Fitting an antibody to a Flammeovirgaceae DUF4174 protein

The antibody Fv covers a strand of the Flammeovirgaceae DUF4174 domain-containing protein, the glycine-rich loop leading into it and the helices on either side. Every structure and binding effect here comes from computer prediction, not measurement.

Target: MEKLNSSFFILLFFLMTQNAQAQDLKKNQWENRLLLLISNNSQNENFRKQISELKANQEGLKERKLVVYQIFPKEYKMALNTQNELISSKLYSYHNPENSPFKVILIGLDGGVKLERPNFLSCKTLFGTIDSMPMRQNELRRKVH

Starting design: VH: DVQLQESGPSLVKPSQTLSLTCSVTGDSLIIYEWSWIRKFPGNRLEYMGFVPFLGIIHYNPSLKSRISITRDTSKNQYYLDLNSVTTEDTATYYCANWRHRYWGQGTLVTVSA VL: DIVLTQSPATLSVTPGNSVSLSCRASQSVVETFHWYQQKSHESPRLLIKYADLRLSGIPSRFSGSGSGTDFTLSINSVETEDFGMYFCQQSLSSYYTFGGGTKLEIK

In silico complex, binder last:
């Protein structure tokens, strides 16, 4: 009985949040840049190196409104911690049709994929790419004034 | 697996609205991103609009006042409406998901009195 | 707008020879830059994404290079099926733009 109520509540909450995001998506710009870390498993050398690089540069991620997703064949996580488990085979397959062991994808505020690499991406290169985007340059100009 | 097919009129009169449909088959009706692209006589390609994976539809600024891209997830289709066409809108129109190499075959639309 | 200028407009080549196609962006697109092929009566075909990443199924004689504003598509030992139009494209800005194209034709 409690399991059934919890399942319905979770489904209803999910539907409510999707509807709100759909309305916001029609009327508002996307507020965060996305970094997708796609890996065949959490022990991949490039993946571990990439996580370490991001953890060492968290202030730069925040300044650029960058949200990190870790995407594995059957699950994905938001942020750098290992707390959440979800099944998301479509995300993995959609973003990794060639089935690379590791891939990094940068999605800009406009929702476009701005960078895609099958290997390690330094924060120097990542931040340099973001800072070259017209929308980022507008942010920096507005911040000055 | 995923296939895109454009459909709509091949002849449209000036000042009318050009309406095209892109039908998606093979994979989920949730196509995570797609676009409309047109090729003019003389081989010039023009990006018309983009529906991102997560985000708001972005239109080519030169078309912004005349263009609308919409979708119907129940029919697994997305649509292009281009208002107030002129003979300069004569082109082959493609729907595409460029990141995954999925392109429709293209449909030639002629704008003529 | 980010303008892409392709050169040459037409390139005549004997099969077996190698060629390079050039595309220049009016401002830096970093590596957010792509190459397409379009043969007569076909849809565009993505060859190279993000400057130098060849898609699976594309022959190894195709390669891309460059970063920032200057980009090159190289075709080693051109084959008869390679003739057609080649377009560059950037997707760094919110509205994507294409170059004017290079026609690769038999000499």
């Amino acid at each position: 009985m409690e399991k059934l109520n919890s399942s319905f509540f979770i489904l209803l909450f999910f539907l409510m949040t999707q509807n709100a995001q759909a309305q916001d998506l029609k009327k508002n710009q996307w507020e965060n840049r996305l970094l997708l870390l796609i890996s065949n498993n959490s022990q991949n050398e490039n993946f571990r190196k990439q996580i370490s690089e991001l953890k060492a540069n968290q202030e730069g991620l925040k300044e650029r409104k960058l949200v990190v997703y870790q995407i594995f064949p059957k699950e994905y996580k938001m942020a750098l911690n290992t707390q959440n488990e979800l099944i998301s085979s479509k995300l993995y397959s959609y973003h990794n049709p060639e089935n690379s062991p590791f891939k990094v994808i940068l999605i800009g505020l406009d929702g476009g994929v701005k960078l895609e690499r099958p290997n390690f991406l330094s924060c120097k290169t990542l931040f340099g790419t973001i800072d070259s985007m017209p929308m980022r340059q507008n942010e920096l100009r507005r911040k000055v004034h | 697996d995923v296939q895109l097919q454009e459909s709509g009129p091949s002849l449209v009169k000036p000042s009318q609205t050009l309406s095209l449909t892109c039908s998606v088959t093979g994979d989920s009706l949730i196509i995570y991103e797609w676009s409309w692209i047109r090729k003019f006589p003389g081989n010039r390609l023009e990006y018309m609009g983009f529906v991102p994976f997560l985000g708001i539809i972005h239109y080519n600024p030169s078309l912004k006042s005349r263009i609308s891209i919409t979708r119907d997830t129940s029919k697994n289709q997305y649509y292009l409406d281009l208002n107030s066409v002129t003979t300069e809108d004569t082109a082959t129109y493609y729907c595409a998901n460029w990141r995954h190499r999925y392109w429709g075959q293209g449909t030639l639309v002629t704008v003529s009195a | 707008d980010i303008v892409l200028t392709q050169s040459p407009a037409t390139l005549s080549v004997t099969p077996g020879n190698s060629v390079s196609l050039s595309c220049r962006a009016s401002q830096s697109v970093v590596e957010t830059f792509h190459w397409y092929q379009q043969k007569s009566h076909e849809s565009p075909r993505l060859l190279i994404k993000y400057a130098d990443l060849r898609l699976s199924g594309i022959p190894s004689r195709f390669s891309g290079s460059g970063s920032g504003t200057d980009f090159t598509l190289s075709i080693n030992s051109v084959e008869t099926e390679d003739f057609g139009m080649y377009f560059c494209q950037q997707s760094l800005s919110s509205y994507y733009t294409f170059g004017g194209g290079t026609k690769l034709e038999i000499k």

Numbering is sequential along each chain, not by an antibody scheme. Binder residues are marked heavy or light, and unmarked residues belong to the target. The starting design is the first lead.

1. Heavy Asp27 has no stable contact with the target. How does heavy Asp27→Ser change binding? Prediction: it leaves binding about as is, and is not kept. Serine makes no stable contact either. The binder shifts, and contacts gained and lost elsewhere may cancel.

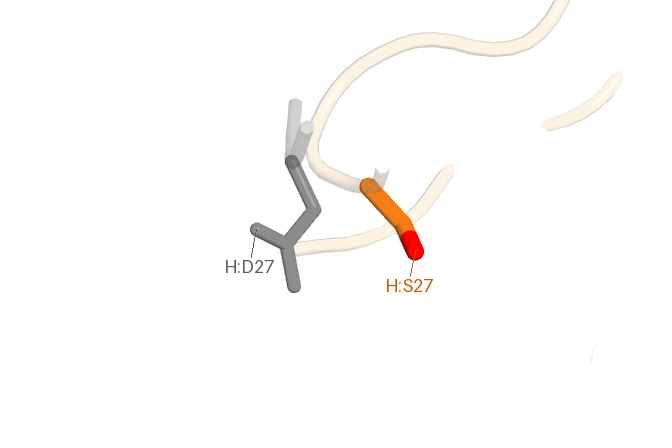
Heavy Asp27→Ser, with the old binder overlaid on the new pose, shows the old side chain in gray and the new in orange; target residues, blue in close-ups, are too distant to appear. Each close-up shows one of several predicted models, with close polar atoms joined by dashes; the discussion ignores those that don't recur across predictions.

2. Light Ser93 grazes Asp110, Lys114 and Pro134. Which binds more tightly, the light Ser93→Phe mutant or the current lead? Prediction: the current lead does. The ring rests against Pro134, but the binder moves, suggesting limited room for bulk.

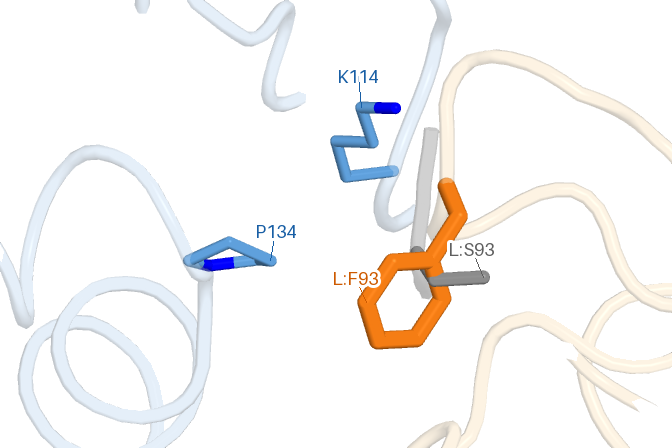
Light Ser93→Phe beside Lys114 and Pro134.

3. At the same lightly touching position, does light Ser93→Pro leave affinity intact? Prediction: yes, it is about the same, and the lead stands. Proline only brushes Asp110 and Lys114, while light Ser94 now hydrogen-bonds to Asp110 through its backbone. A compact ring seems tolerable here.

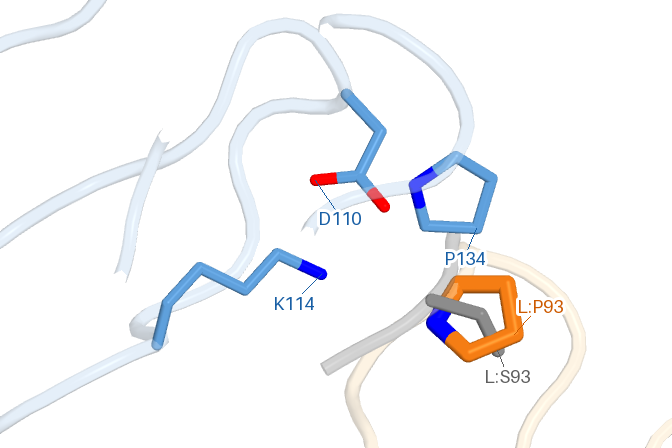
Light Ser93→Pro with Asp110, Lys114 and Pro134.

4. Light Val30 lies against Thr129 in a target helix. What is the binding verdict on light Val30→Ala? Prediction: favorable, with stronger binding, and this mutant becomes the lead. Alanine retains the contact, while heavy Ile56 reaches Lys26 and light Ser93 settles onto Pro134. The smaller side chain may let the binder seat better.

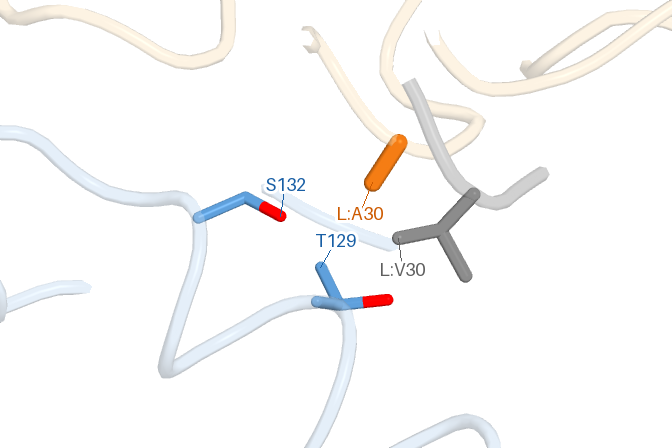
Light Val30→Ala beside Thr129 and Ser132.

5. Heavy Pro52 touches Gly111, and light Leu53 touches Pro118. Light Leu92 covers Ser132 and Met133, light Ser93 meets Pro134, and both backbones hydrogen-bond to Lys114. Is binding likely reinforced by heavy Pro52→Ile with light Leu53→Phe, Leu92→Gly and Ser93→Gly? Prediction: no, likely undermined, so the lead stays. The glycines keep their backbone bonds but lose their packing, the pose moves, and the salt bridge from light Glu31 to Arg117 breaks. Lost packing and a looser loop may contribute, though no mutation is isolated.

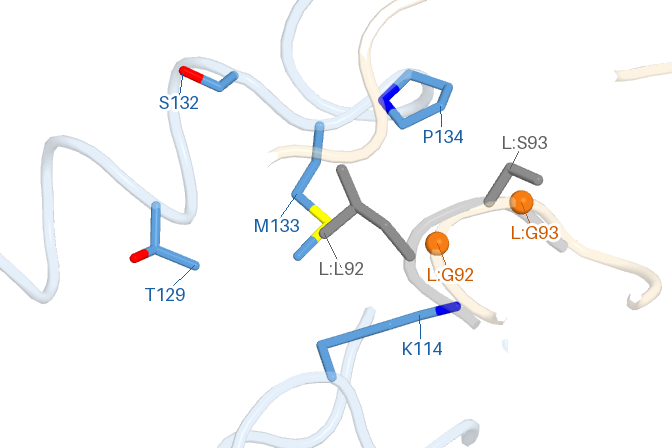
Light Leu92→Gly and Ser93→Gly near Lys114, Ser132, Met133 and Pro134.

6. Heavy Leu54 rests on Trp30, while light Ser93 contacts Lys114 and Pro134. Do heavy Leu54→Phe and light Ser93→Arg undermine what the current lead does well? Prediction: yes, binding weakens, and neither is kept. Phenylalanine reaches a hydrophobic patch formed by Leu25, Leu34, Ile107 and Gly111. Arginine touches Pro134 but loses the backbone bond to Lys114. Bulk at light 93 is a plausible cause, given mutant 2.

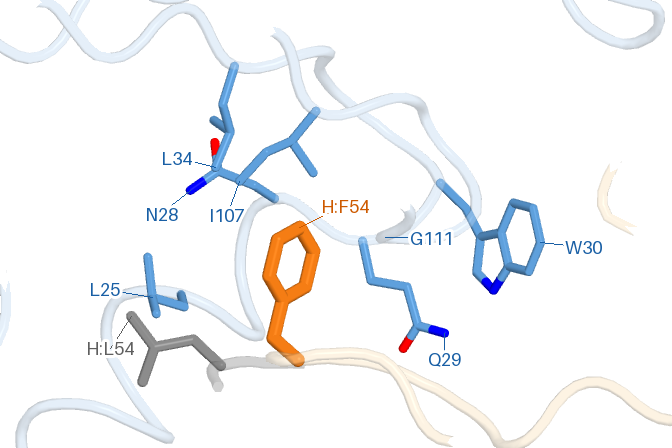
Heavy Leu54→Phe among Leu25, Trp30, Leu34, Ile107 and Gly111.

7. Heavy Phe50 and heavy Pro52 lie on Gly112 and Gly111, respectively. Light Thr32 hydrogen-bonds to the Lys114 backbone, and light Leu53 meets Pro118. How do heavy Phe50→Ile and Pro52→Arg with light Thr32→Ile and Leu53→Ile change binding? Prediction: they erode it severely and are dropped. Arginine spans both glycines, but the binder shifts, heavy Ile50 loses contact and light Ile53 leaves Pro118. Light Ile32 has no hydroxyl to bond with the strand. These losses probably add up.

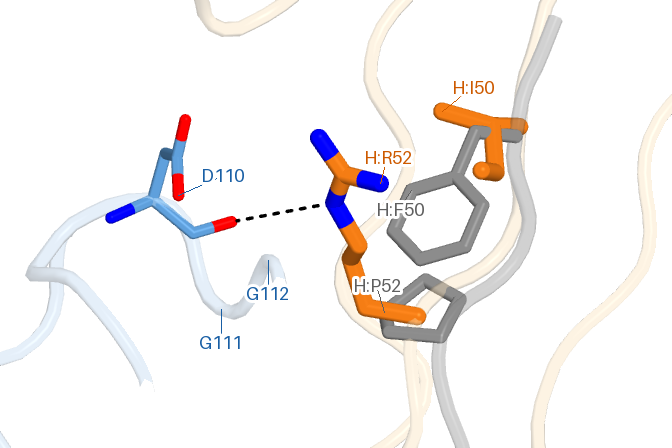
Heavy Phe50→Ile and Pro52→Arg beside Asp110, Gly111 and Gly112.

8. Light Glu31 forms a salt bridge with Arg117, and light Thr32 touches Lys114 and bonds to its backbone. Which binds more tightly, the light Glu31→Leu and Thr32→Ser mutant or the current lead? Prediction: the mutant, which becomes the lead. Leucine lies against Leu115, serine preserves the hydrogen bond, and light Tyr50 exchanges a bond to Val113 for one to Arg117. Nonpolar packing may be worth more here than the salt bridge, although the mutations were only tried together.

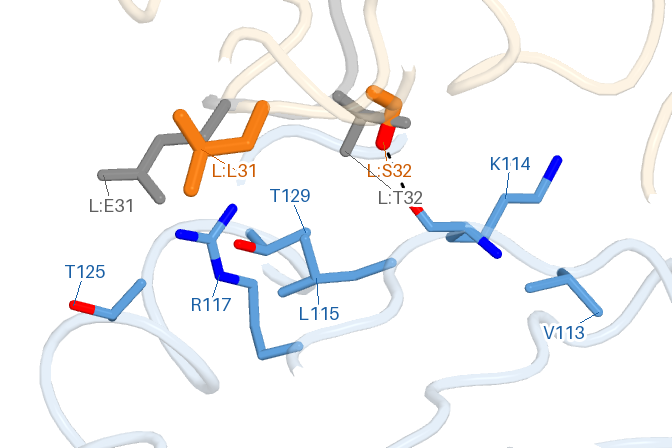
Light Glu31→Leu and Thr32→Ser near Lys114, Leu115 and Arg117.

9. Heavy Ser28 has no stable contact, and heavy Phe53 touches Tyr94. Light Lys49 pairs with Glu116, while light Tyr50 runs along Lys114 to Arg117. Do heavy Ser28→Thr and Phe53→Trp with light Lys49→Thr and Tyr50→Asn leave affinity intact? Prediction: yes, roughly, and the lead is unchanged. In a shifted pose, tryptophan adds Leu25, Leu91 and His95, and asparagine bonds to the Glu116 backbone. These gains may offset the lost salt bridge and reduced strand packing.

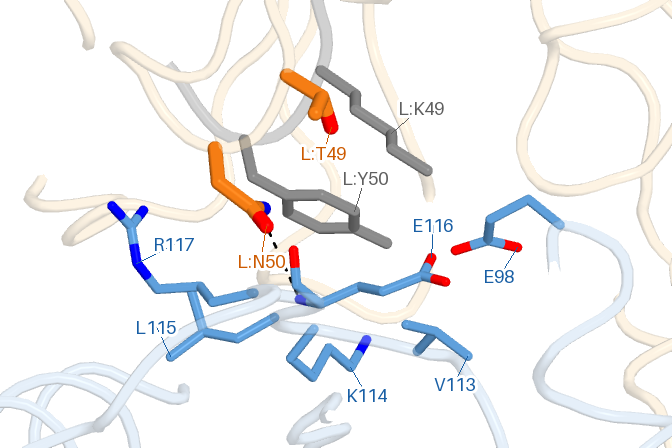
Light Lys49→Thr and Tyr50→Asn along Lys114, Leu115, Glu116 and Arg117.

10. Heavy Arg99 touches Val113 and pairs with Glu116, while the light Ser91 backbone bonds to Lys114. What is the verdict on heavy Arg99→Tyr with light Ser91→Asn? Prediction: no real change in binding, so neither is kept. Tyrosine holds Val113 without the salt bridge, and asparagine adds a bond to the Val113 backbone, perhaps compensating.

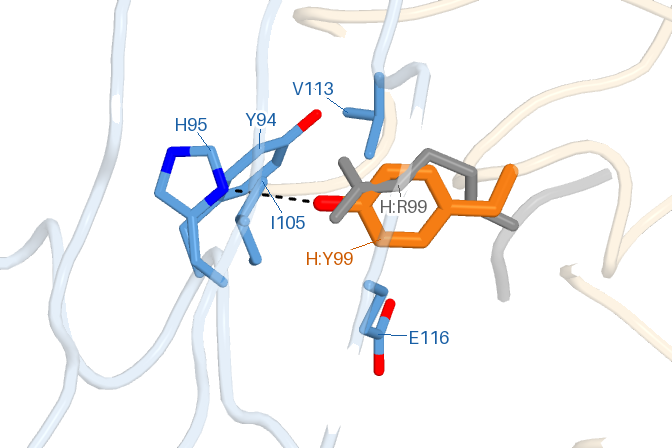
Heavy Arg99→Tyr near Tyr94, His95, Val113 and Glu116.

11. Heavy Ile31 lacks a stable contact, and heavy Ile56 grazes Trp30. Light Ser91 and light Leu92 bond to Lys114, the latter also covering Ser132 and Met133. Is binding likely reinforced by heavy Ile31→Leu and Ile56→Leu with light Ser91→Leu and Leu92→Tyr? Prediction: no, likely greatly undermined, and the lead stays. Tyrosine bonds to the Thr129 and Met133 backbones, and the heavy Leu56 backbone bonds to Gln29. However, the binder moves and heavy His58 releases Asp110. The larger light-chain residues may disturb the fit.

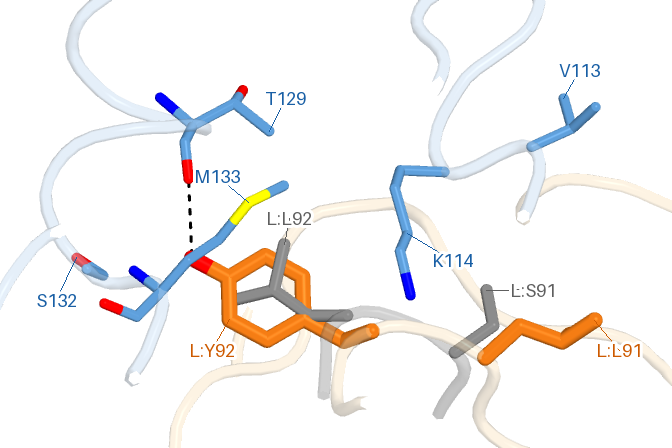
Light Ser91→Leu and Leu92→Tyr with Lys114, Thr129, Ser132 and Met133.

12. Heavy Ile56 only skims Trp30. Does heavy Ile56→Asn undermine the current lead's binding? Prediction: no, the mutant keeps pace without replacing it. Asparagine hydrogen-bonds to Lys26 and, through its backbone, Gln29. These bonds may do little more than replace bonds to water.

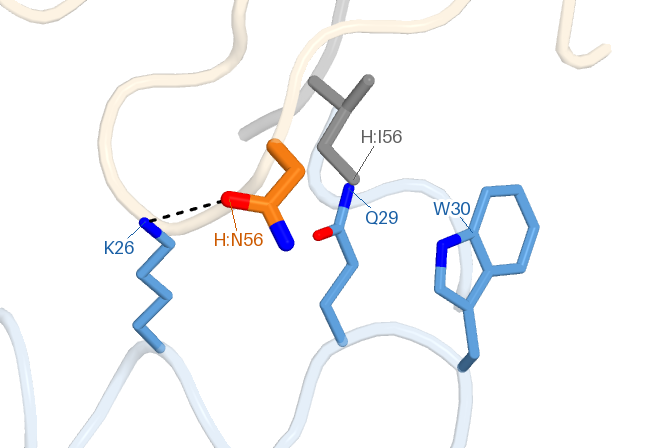
Heavy Ile56→Asn beside Lys26, Gln29 and Trp30.

13. Heavy Ile31 has no stable partner, and heavy Leu54 now touches Phe14. The backbones of light Ser91 and light Leu92 bond to Lys114. How do heavy Ile31→Arg and Leu54→Tyr with light Ser91→Thr and Leu92→Ile change binding? Prediction: they boost it, and all are carried forward. Arginine lies on Tyr94 and bonds to the backbone of target Ser93. Tyrosine nestles among Leu25, Lys26, Leu34, Ile107 and Gly111. Threonine retains its Lys114 bond, while isoleucine loses its own but still covers Ser132 and Met133. Broader heavy-chain packing may explain the gain, but the credit belongs to the set.

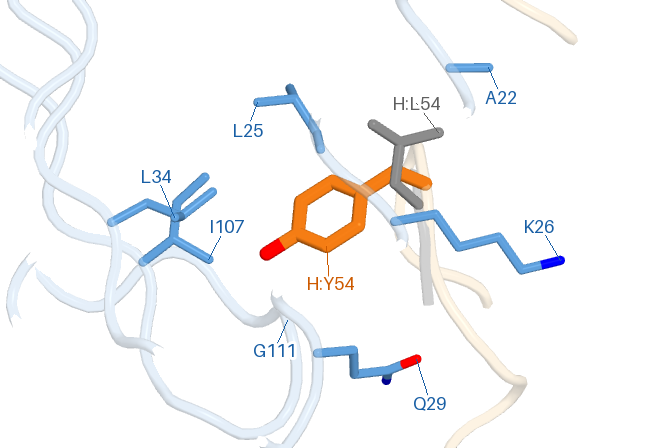
Heavy Leu54→Tyr among Leu25, Lys26, Leu34, Ile107 and Gly111.

14. Light Gln27 brushes Pro134 and Gln137, and light Ser93 contacts Lys114 and Pro134. Which binds more tightly, the light Gln27→Asp and Ser93→Asn mutant or the current lead? Prediction: the current lead does. Aspartate finds no stable partner, asparagine keeps serine's contacts, and heavy Ile56 loses its packing against Gln29. These small changes do not clearly explain the decline.

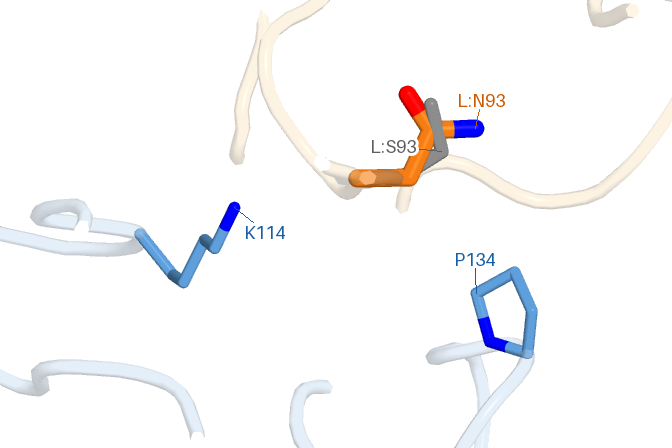
Light Ser93→Asn beside Lys114 and Pro134.

15. Light Ser32 bonds to the Lys114 backbone, while light Tyr96 skims Gly112, Val113 and Lys114. Do light Ser32→Asn and Tyr96→Ala leave affinity intact? Prediction: no, it drops sharply, and both are discarded. Asparagine keeps the bond, but alanine loses touch, and packing against Gln29, Pro97 and Leu115 disappears elsewhere. The tyrosine may brace the binder's loops, or asparagine may crowd the strand.

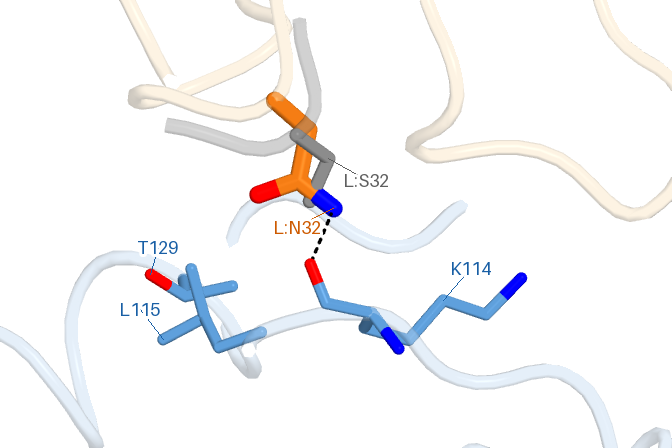
Light Ser32→Asn near Lys114, Leu115 and Thr129.

16. Heavy Phe53 contacts Leu25, Tyr94 and His95, and heavy Trp98 grazes Val113. Light Ile92 covers Ser132 and Met133, and light Ser94 brushes Asp110 and Lys114. What is the verdict on heavy Phe53→Ser and Trp98→Val with light Ile92→Met and Ser94→Gly? Prediction: unfavorable, with weaker binding, so the lead stands. Methionine and glycine gain backbone bonds to Lys114 and Asp110, respectively, but neither new heavy residue holds the target, and light Ser93 loses its contacts. Removing aromatic packing is a likely cost.

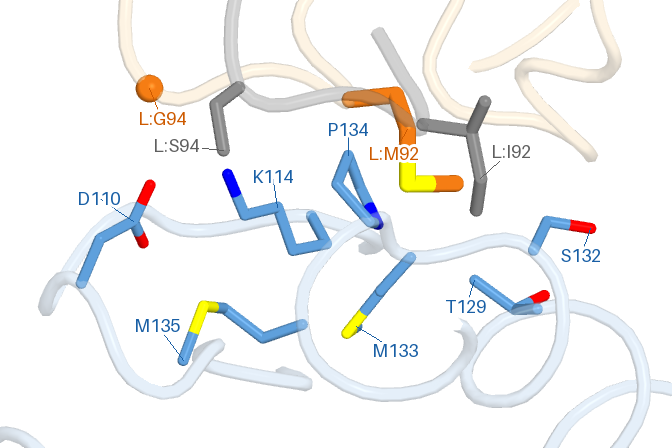
Light Ile92→Met and Ser94→Gly with Asp110, Lys114, Ser132 and Met133.

Mutant 13 is the best design overall, predicted to bind far better than the start. It carries heavy Ile31→Arg and Leu54→Tyr, plus light Val30→Ala, Glu31→Leu, Thr32→Ser, Ser91→Thr and Leu92→Ile.

Final design: VH: DVQLQESGPSLVKPSQTLSLTCSVTGDSLIRYEWSWIRKFPGNRLEYMGFVPFYGIIHYNPSLKSRISITRDTSKNQYYLDLNSVTTEDTATYYCANWRHRYWGQGTLVTVSA VL: DIVLTQSPATLSVTPGNSVSLSCRASQSVALSFHWYQQKSHESPRLLIKYADLRLSGIPSRFSGSGSGTDFTLSINSVETEDFGMYFCQQTISSYYTFGGGTKLEIK

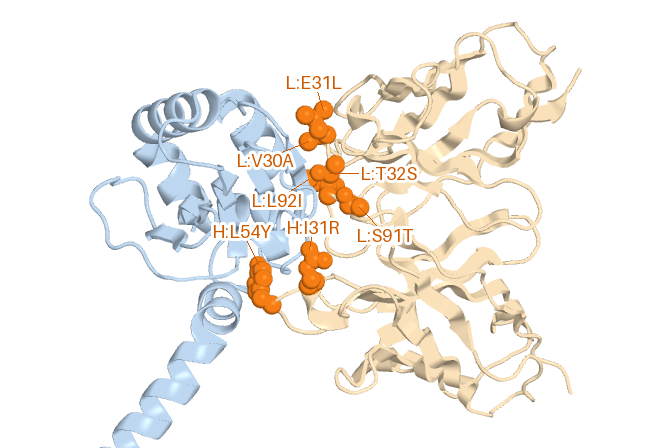
The final complex, with the target pale blue, the binder pale orange and side chains that differ from the start as orange spheres.

Along the target's strand, the predictions favor hydrogen bonds to Lys114 from a small hydroxyl side chain at light 32 and the backbones of light 91 and 93. Around these, they favor alanine at light 30 against Thr129, leucine at light 31 against Leu115, and an aliphatic side chain at light 92 against Met133. On the heavy chain, they favor aromatic rings at 50, 53 and 54, covering the glycine loop, Tyr94 and the Leu25 patch, with arginine at 31 beside Tyr94. Most of these preferences rest on combined mutations.

The predictions disfavor bulk at light 93, and combinations that strip side chains from light 92 and 93 or remove the rings at heavy 50, heavy 53 or light 96. Extra hydrogen bonds alone do not reliably improve predicted binding.